# Shaping a nanobody against Streptomyces MlaB

The starting design is a nanobody that sits against a helix and a neighbouring stretch of its target, the MlaB component of an Mla ABC-type transporter from Streptomyces. Every structure and binding verdict here comes from computation, not experiment.

The target sequence: MSPEPARPRPAAAAPVPAGPRLDVYPLTGRRGFRAAGEVSLPTRVIWERALERAVREGEDVYYLELSALTFVDVAGAGVLADAARSLGEGRRLVLHRPPGSLPRVLDLLWPGLAGIEVSAS

The starting nanobody: QVQLAETGGGLVQPGGARTLSCAASESIPFLLDRGWYRQAPGKPRELVAEIDFRGKLKYGDSLKGRFTISRDNAANTVNLQMNNLAPEDTALYYCNALLIDGGRILDYWGQGTQVTVSS

In silico complex, binder last:
């Protein structure tokens, strides 16, 4: 017989442990999403699904607002590169204000990658 | 955790030369690129030079071929040779390392070293 878990005690709830999070929000007034937080193994499915949707949604420009990304791992950069390669001719993903390391890694590990435009504004 | 330390800054006469050095606190196993950036007061930080894991060099457009980056893998250092310095080269110079560790993209910056070219 385990002394825990006991009956619920709403006034004394344990703190939620901090962990990697990624939140994805649709943009207003344009095709795209804003991503906030960390792209890493625990959040990879969220990132993959967002980019899978970006590929499917069929517009010539799709916007990714990334100013609130704090971290992107190599696998996450790879998901983005694969999404860019899956676009049809004349389509591109526009990265608004990405972490500076992301465009650098894309240039170093996926040289000549088409379908990505980086915007600082 | 990798720490970067710049040395070699200081006051220099116009037309002079200076070598900046950036030591890493430990060997960097999955290094993608090392570089030098600079920032003058009121201006954005700009690329000076970088050398990637294949040895490919890239220089900032404003440098007119006066600067040379090199690396010494045995000493874990990257050097910036600056020649024919002018007052517009006055800036805080930062070294940088971009690497992969456990699948994470890590971007390390030194504290910076000041280079001042007297007018």

Numbering is sequential along each chain, with no antibody scheme. Both chains have an Arg104 and an Asp107, so watch whose is whose. Substitutions are always in the binder.

The binder's third loop, CDR3, supplies most of the interface. Its Gly103 makes a backbone-to-backbone hydrogen bond with target Val74, its Ile100 rests on that valine, its Arg104 lies against target Phe71, and its Ile105 covers target Asp73, Val74 and Val105.

On the helix, target Arg104 forms salt bridges with binder Asp33 and Asp107 and a hydrogen bond with binder Asn96. Binder Leu98 lies against that arginine and target Ser101, while binder Asp33 and Asp52 meet target Leu108.

## The CDR3 face

What happens with L98M, in CDR3? This design is predicted to bind far more weakly, so the start remains our baseline, the best design so far. Leucine fits against target Ser101 and Arg104, whereas with methionine the nanobody cannot be placed reliably. Both are hydrophobic, which suggests that leucine's branched shape matters.

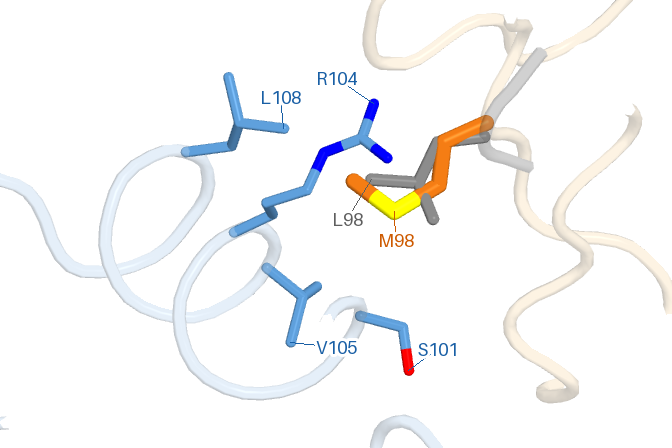
L98M beside target Ser101, Arg104, Val105 and Leu108, with the old side chain gray, the new one orange and the target's residues blue. Dashes in these pictures mark polar contacts in a single prediction; the text follows the consensus of the predictions, so the two can differ.

How about I100V, G103S and I105L, further along the loop? Together they are expected to hurt badly. All three original residues meet target Val74, and no dependable arrangement survives their replacement. Reshaping the isoleucines may spoil the fit, or serine may disfavor the backbone shape that glycine allows; we cannot separate these effects.

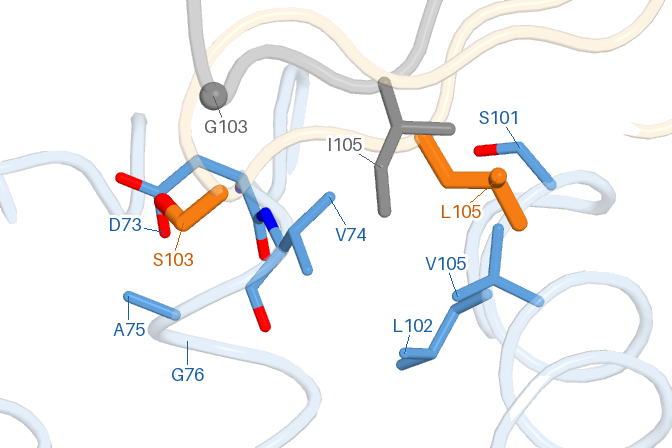
I105L and G103S laid onto the baseline's pose, near target Asp73, Val74 and Val105.

## Around the target's arginine

What if we pair D33S in CDR1 with R104I in CDR3? The pair is predicted to stabilize the complex and becomes the baseline. Binder Ser33 replaces the salt bridge to target Arg104 with a hydrogen bond, and binder Ile104 keeps the contact with target Phe71, offering the ring a wholly nonpolar partner.

Elsewhere, binder Glu50 gains a salt bridge to target Arg104, binder Leu32 reaches target Leu109, and binder Arg54 hydrogen-bonds to the backbone of target Leu108. The benefit may lie in this wider adjustment, and neither substitution can claim it alone.

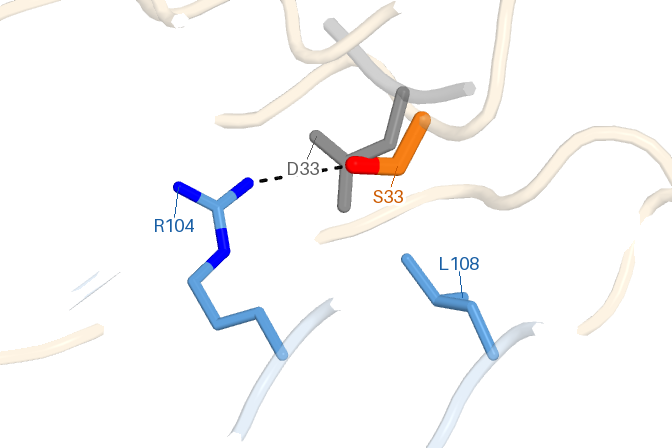
D33S with target Arg104 and Leu108.

Where do R54I in CDR2 and L98W and D107W in CDR3 take us? The design ranks far worse, and its position on the target is uncertain. Binder Arg54 had bonded to the target backbone, while binder Leu98 and Asp107 held target Arg104. Two bulky rings may crowd that arginine while depriving it of a negative partner.

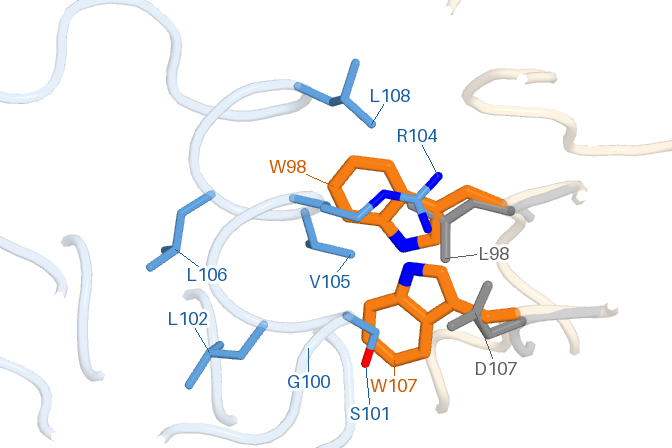
L98W and D107W superimposed on the baseline's pose, near target Ser101, Arg104 and Val105.

And the polar pair L98Q and I105K, both in CDR3? They are predicted to destabilize the complex severely, leaving no trustworthy pose. Binder Leu98 had lain along target Arg104, and binder Ile105 against target Asp73, Val74 and Val105. Lysine might seem a match for the aspartate, but burying its charge beside two valines is probably costly.

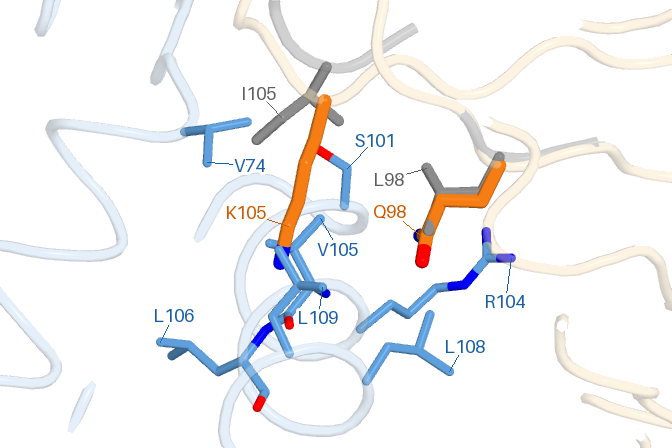
I105K and L98Q laid onto the baseline's pose, near target Val74, Arg104 and Val105.

Suppose each loop takes one substitution: S33L, L57I and I104R? Predicted binding is much weaker, with no clear placement. Leucine cannot make binder Ser33's side-chain hydrogen bond to target Arg104, a plausible cause. Binder Leu57 had no stable contact, and I104R restores the starting residue opposite target Phe71, but either could contribute.

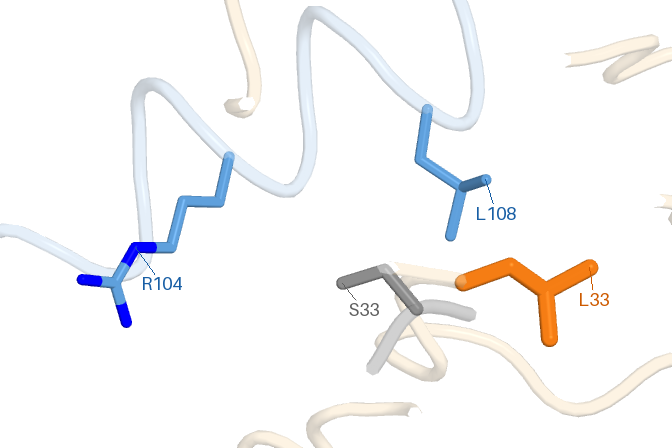
S33L beside target Arg104 and Leu108.

## The end of the target helix

What do R54L and K58A do in CDR2? They are expected to hurt. Binder Arg54 loses its hydrogen bond to the backbone of target Leu108, binder Lys58 gives up a glancing contact with target Asp107, and neither replacement engages the target steadily. Backbone carbonyls are often exposed where a helix ends, which may explain why a donor suits this spot.

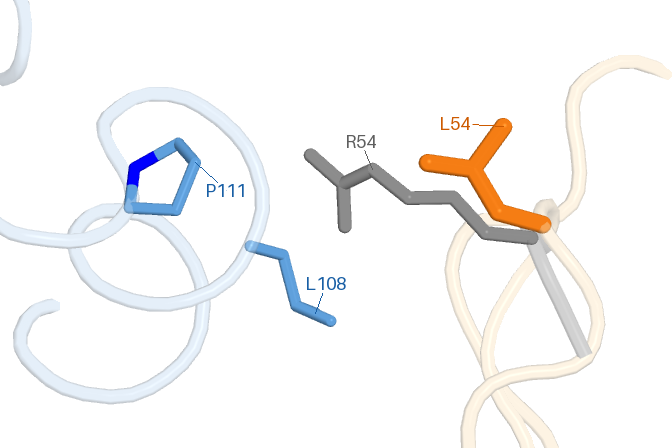
R54L with target Leu108 and Pro111.

Does L32S, in CDR1, make a difference? It ranks about the same, and the baseline keeps leucine. That leucine lies against target Leu108 and Leu109, while serine only grazes Leu108. New contacts appear to compensate: binder Phe53, Leu98 and Ile100 pick up target Leu108, Ser101 and Leu109, respectively.

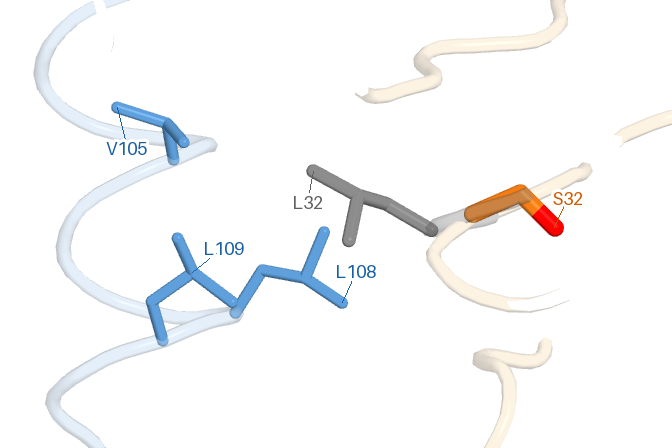
L32S near target Val105, Leu108 and Leu109.

What would you expect from E50W, in CDR2? The design is predicted to bind more weakly. Tryptophan reaches target Leu108, but target Arg104 loses its salt bridge to the glutamate and its hydrogen bonds to binder Ser33 and Tyr37. Added packing, of binder Ser33 against target Leu108 and binder Asp107 against target Ser101, apparently does not repay those polar losses in this baseline.

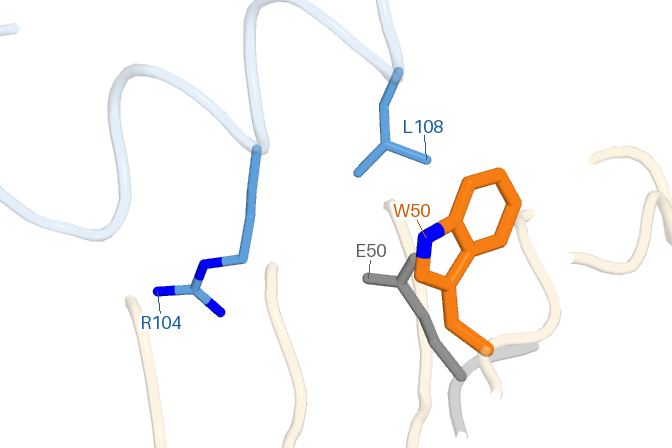
E50W beside target Arg104 and Leu108.

## Nonpolar positions in CDR3 and CDR1

How does I100M fare in CDR3? It ranks worse. Methionine meets target Val74 just as isoleucine does, but binder Leu32 loses hold of target Leu109. Perhaps the longer, more flexible chain shifts how the neighbouring loop sits.

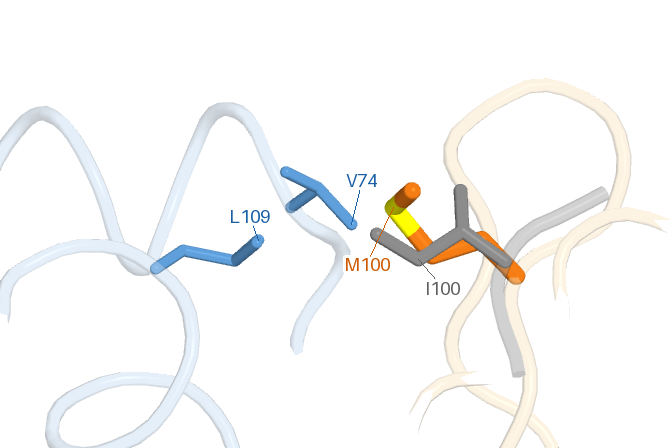
I100M with target Val74 and Leu109.

What does L98W do by itself? It is predicted to destabilize the complex greatly. Where leucine rests on target Arg104, tryptophan spreads over Ser101, Arg104, Val105 and Leu108. Yet binder Arg54 loses its bond to the target backbone, and binder Ile105 leaves target Asp73. The ring seems to wedge the partners out of position, so more contact at one residue need not mean a better interface.

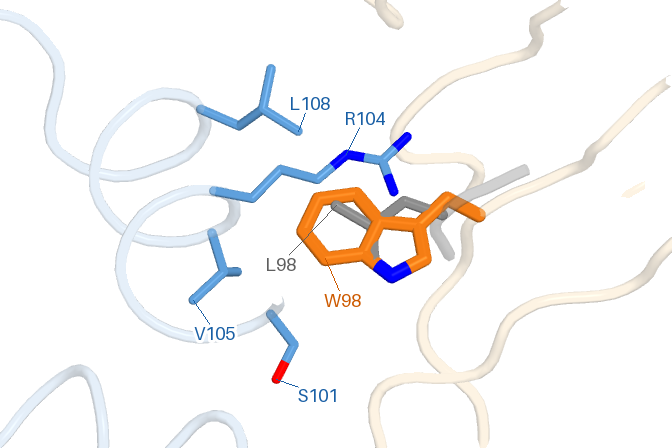
L98W against target Ser101, Arg104, Val105 and Leu108.

And L98Q combined with D52I in CDR2? This design ranks far worse and finds no convincing pose. Binder Asp52 only brushed target Leu108, whereas binder Leu98 sat against target Arg104. Suspicion falls on the glutamine, given the other results at that position, although it is never tested alone.

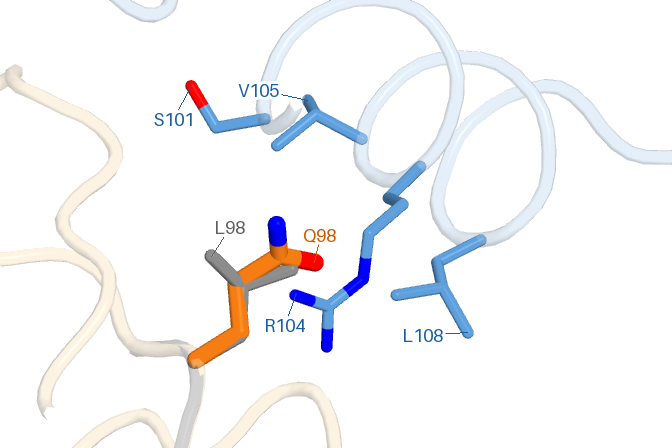
L98Q overlaid on the baseline's pose, with target Ser101, Arg104, Val105 and Leu108.

What follows from L31P, in CDR1? The design is predicted to bind more tightly and takes over as the baseline. Neither leucine nor proline has a lasting target contact here, so the contacts do not explain the gain. Proline restricts the backbone and might hold the loop in a useful shape.

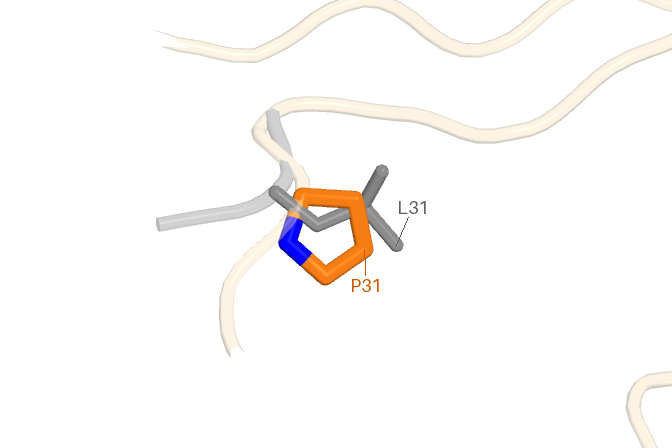
L31P, with no target residue near enough to be drawn.

What about an acid in CDR3, with L98D? It is expected to hurt greatly, and the nanobody has no reliable placement. Leucine's neighbour is target Arg104, so a negative charge looks reasonable. But arginine also has a hydrocarbon stem, and a short, charged aspartate probably cannot replace the nonpolar packing there.

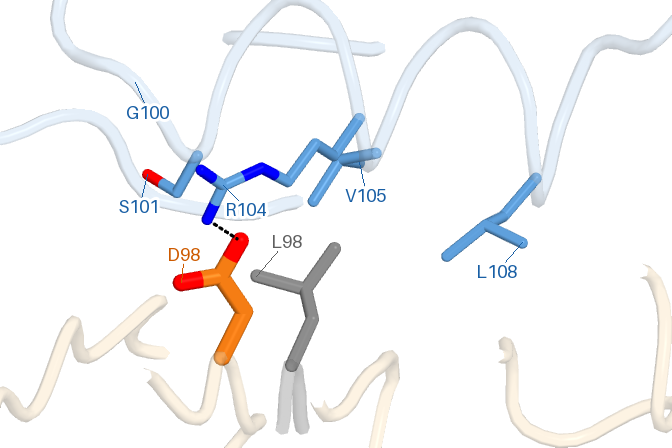
L98D near target Ser101, Arg104 and Val105.

## The loops along the helix

How do L32S, E50W and L99Y behave together, one in each loop? They are predicted to stabilize the complex, and all three enter the baseline. Binder Ser32 gives up leucine's contact with target Leu109, binder Pro31 now covers target Leu108 and Leu109, and binder Phe53 moves from the second of those leucines to the first. Binder Trp50 lies against target Asp107, while binder Tyr99 has no steady partner on the target.

Earlier, L32S alone was neutral and E50W alone ranked worse. The hydrogen bonds from binder Ser33 and Tyr37 to target Arg104 are lost again, but this time the outgoing Glu50 was hardly touching the arginine, so removing it may cost less. Pro31 and Tyr99 also change the setting, and no single substitution earns the credit.

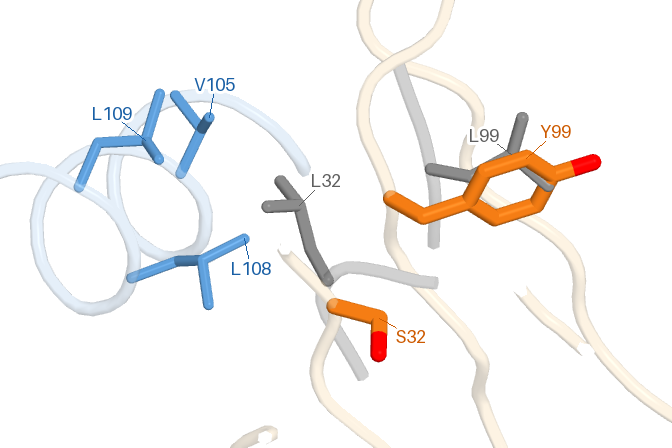
L32S and L99Y with target Val105, Leu108 and Leu109.

What happens when CDR1 takes S32K and S33H? The design is predicted to bind far more weakly. Both serines only skimmed target Leu108. Lysine does no more, while histidine presses against target Arg104 and Leu108, and the baseline's salt bridge from binder Lys58 to target Asp107 disappears. Extra bulk and positive charge near the arginine may be responsible.

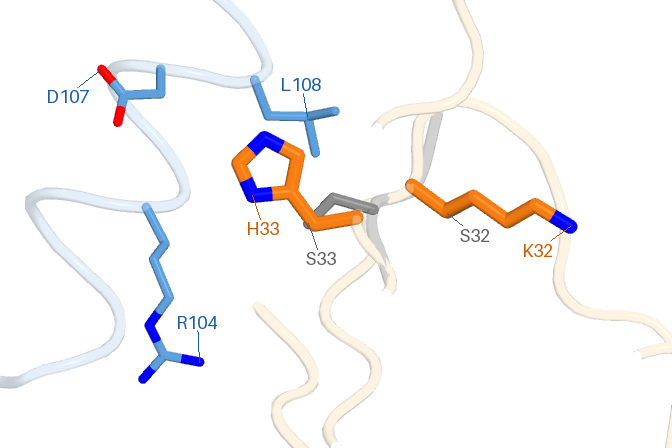
S33H and S32K near target Arg104, Asp107 and Leu108.

How about K58F in CDR2 with I105S in CDR3? The pair ranks far worse, with no well-defined complex. Phenylalanine cannot keep lysine's salt bridge to target Asp107, and serine is probably too small and polar to replace isoleucine against target Asp73, Val74 and Val105. Either loss could dominate.

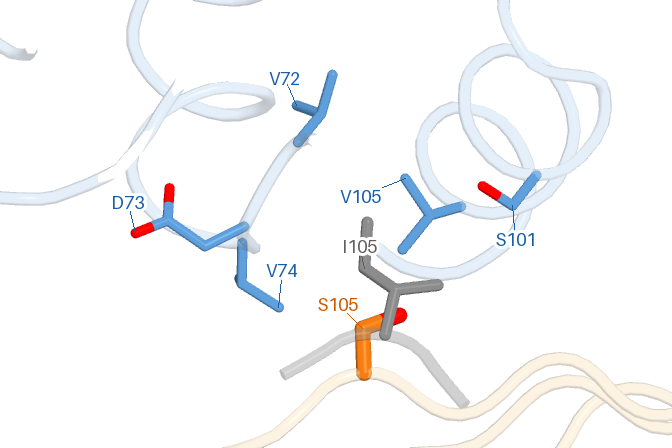
I105S laid onto the baseline's pose, near target Asp73, Val74 and Val105.

What if S32L and W50E restore earlier residues while S33E adds an acid to CDR1? The combination is expected to hurt, so the baseline stands. Binder Glu33 gains a salt bridge to target Arg104 and, along with binder Asp52, meets target Leu108. But binder Leu32 and Glu50 make only faint contacts, Trp50's packing against target Asp107 is gone, binder Pro31 leaves both target leucines, and binder Arg54 loses its hydrogen bond. The new ion pair apparently cannot offset all this.

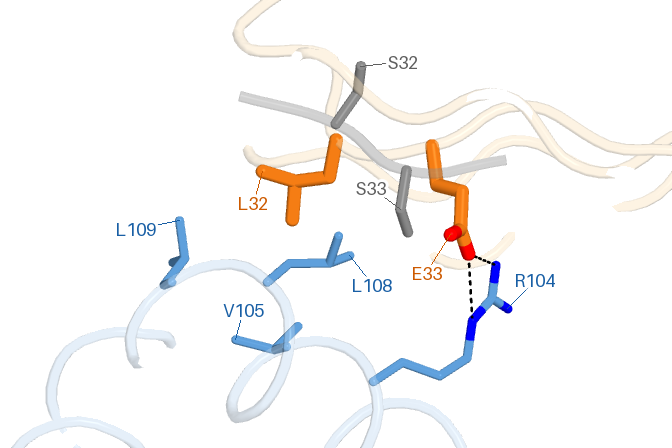
S33E and S32L with target Arg104, Val105, Leu108 and Leu109.

## The whole interface

The best design carries L31P, L32S, D33S, E50W, L99Y and R104I. It ranks far better than the start, and its interface is predicted with confidence.

Its sequence: QVQLAETGGGLVQPGGARTLSCAASESIPFPSSRGWYRQAPGKPRELVAWIDFRGKLKYGDSLKGRFTISRDNAANTVNLQMNNLAPEDTALYYCNALYIDGGIILDYWGQGTQVTVSS

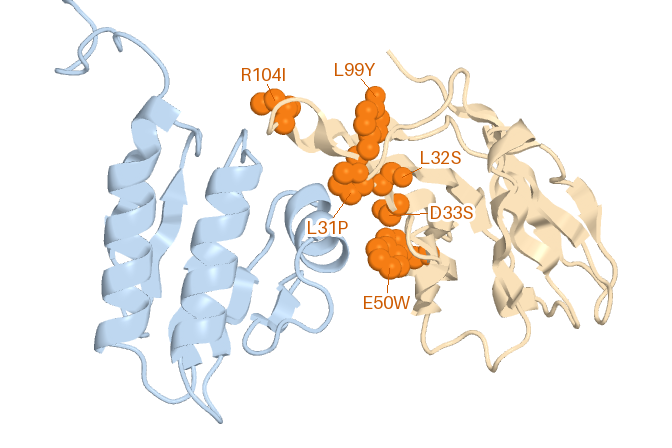
The final complex, with the target pale blue, the binder pale orange and the side chains that differ from the start as orange spheres.

So what does this target want? The predictions favor a closely fitted, nonpolar CDR3. The clearest preference is binder Leu98, against target Ser101, Arg104 and Val105, where methionine, tryptophan and aspartate each rank far worse alone. Binder Ile100 covers target Val74 and Leu109 and is preferred to methionine. Binder Gly103 bonds to the backbone of target Val74, binder Ile104 meets target Phe71, and binder Ile105 spans target Asp73, Val74 and Val105, though these three are tested only in combinations.

Along the helix, the predictions favor polar partners for the target's polar groups. Target Arg104 takes binder Asn96 and Asp107, with framework Trp109 alongside. Target Asp107 takes binder Lys58, and the backbone of target Leu108 takes binder Arg54. The target's leucines receive nonpolar cover from binder Pro31 and Phe53, with a small serine favored nearby at binder position 33. Binder Trp50 appears in an improved design only together with Pro31, Ser32 and Tyr99.

The predictions argue against replacing binder Leu98, putting polar side chains at binder position 105, enlarging binder position 33, or gaining one contact at the expense of those around it.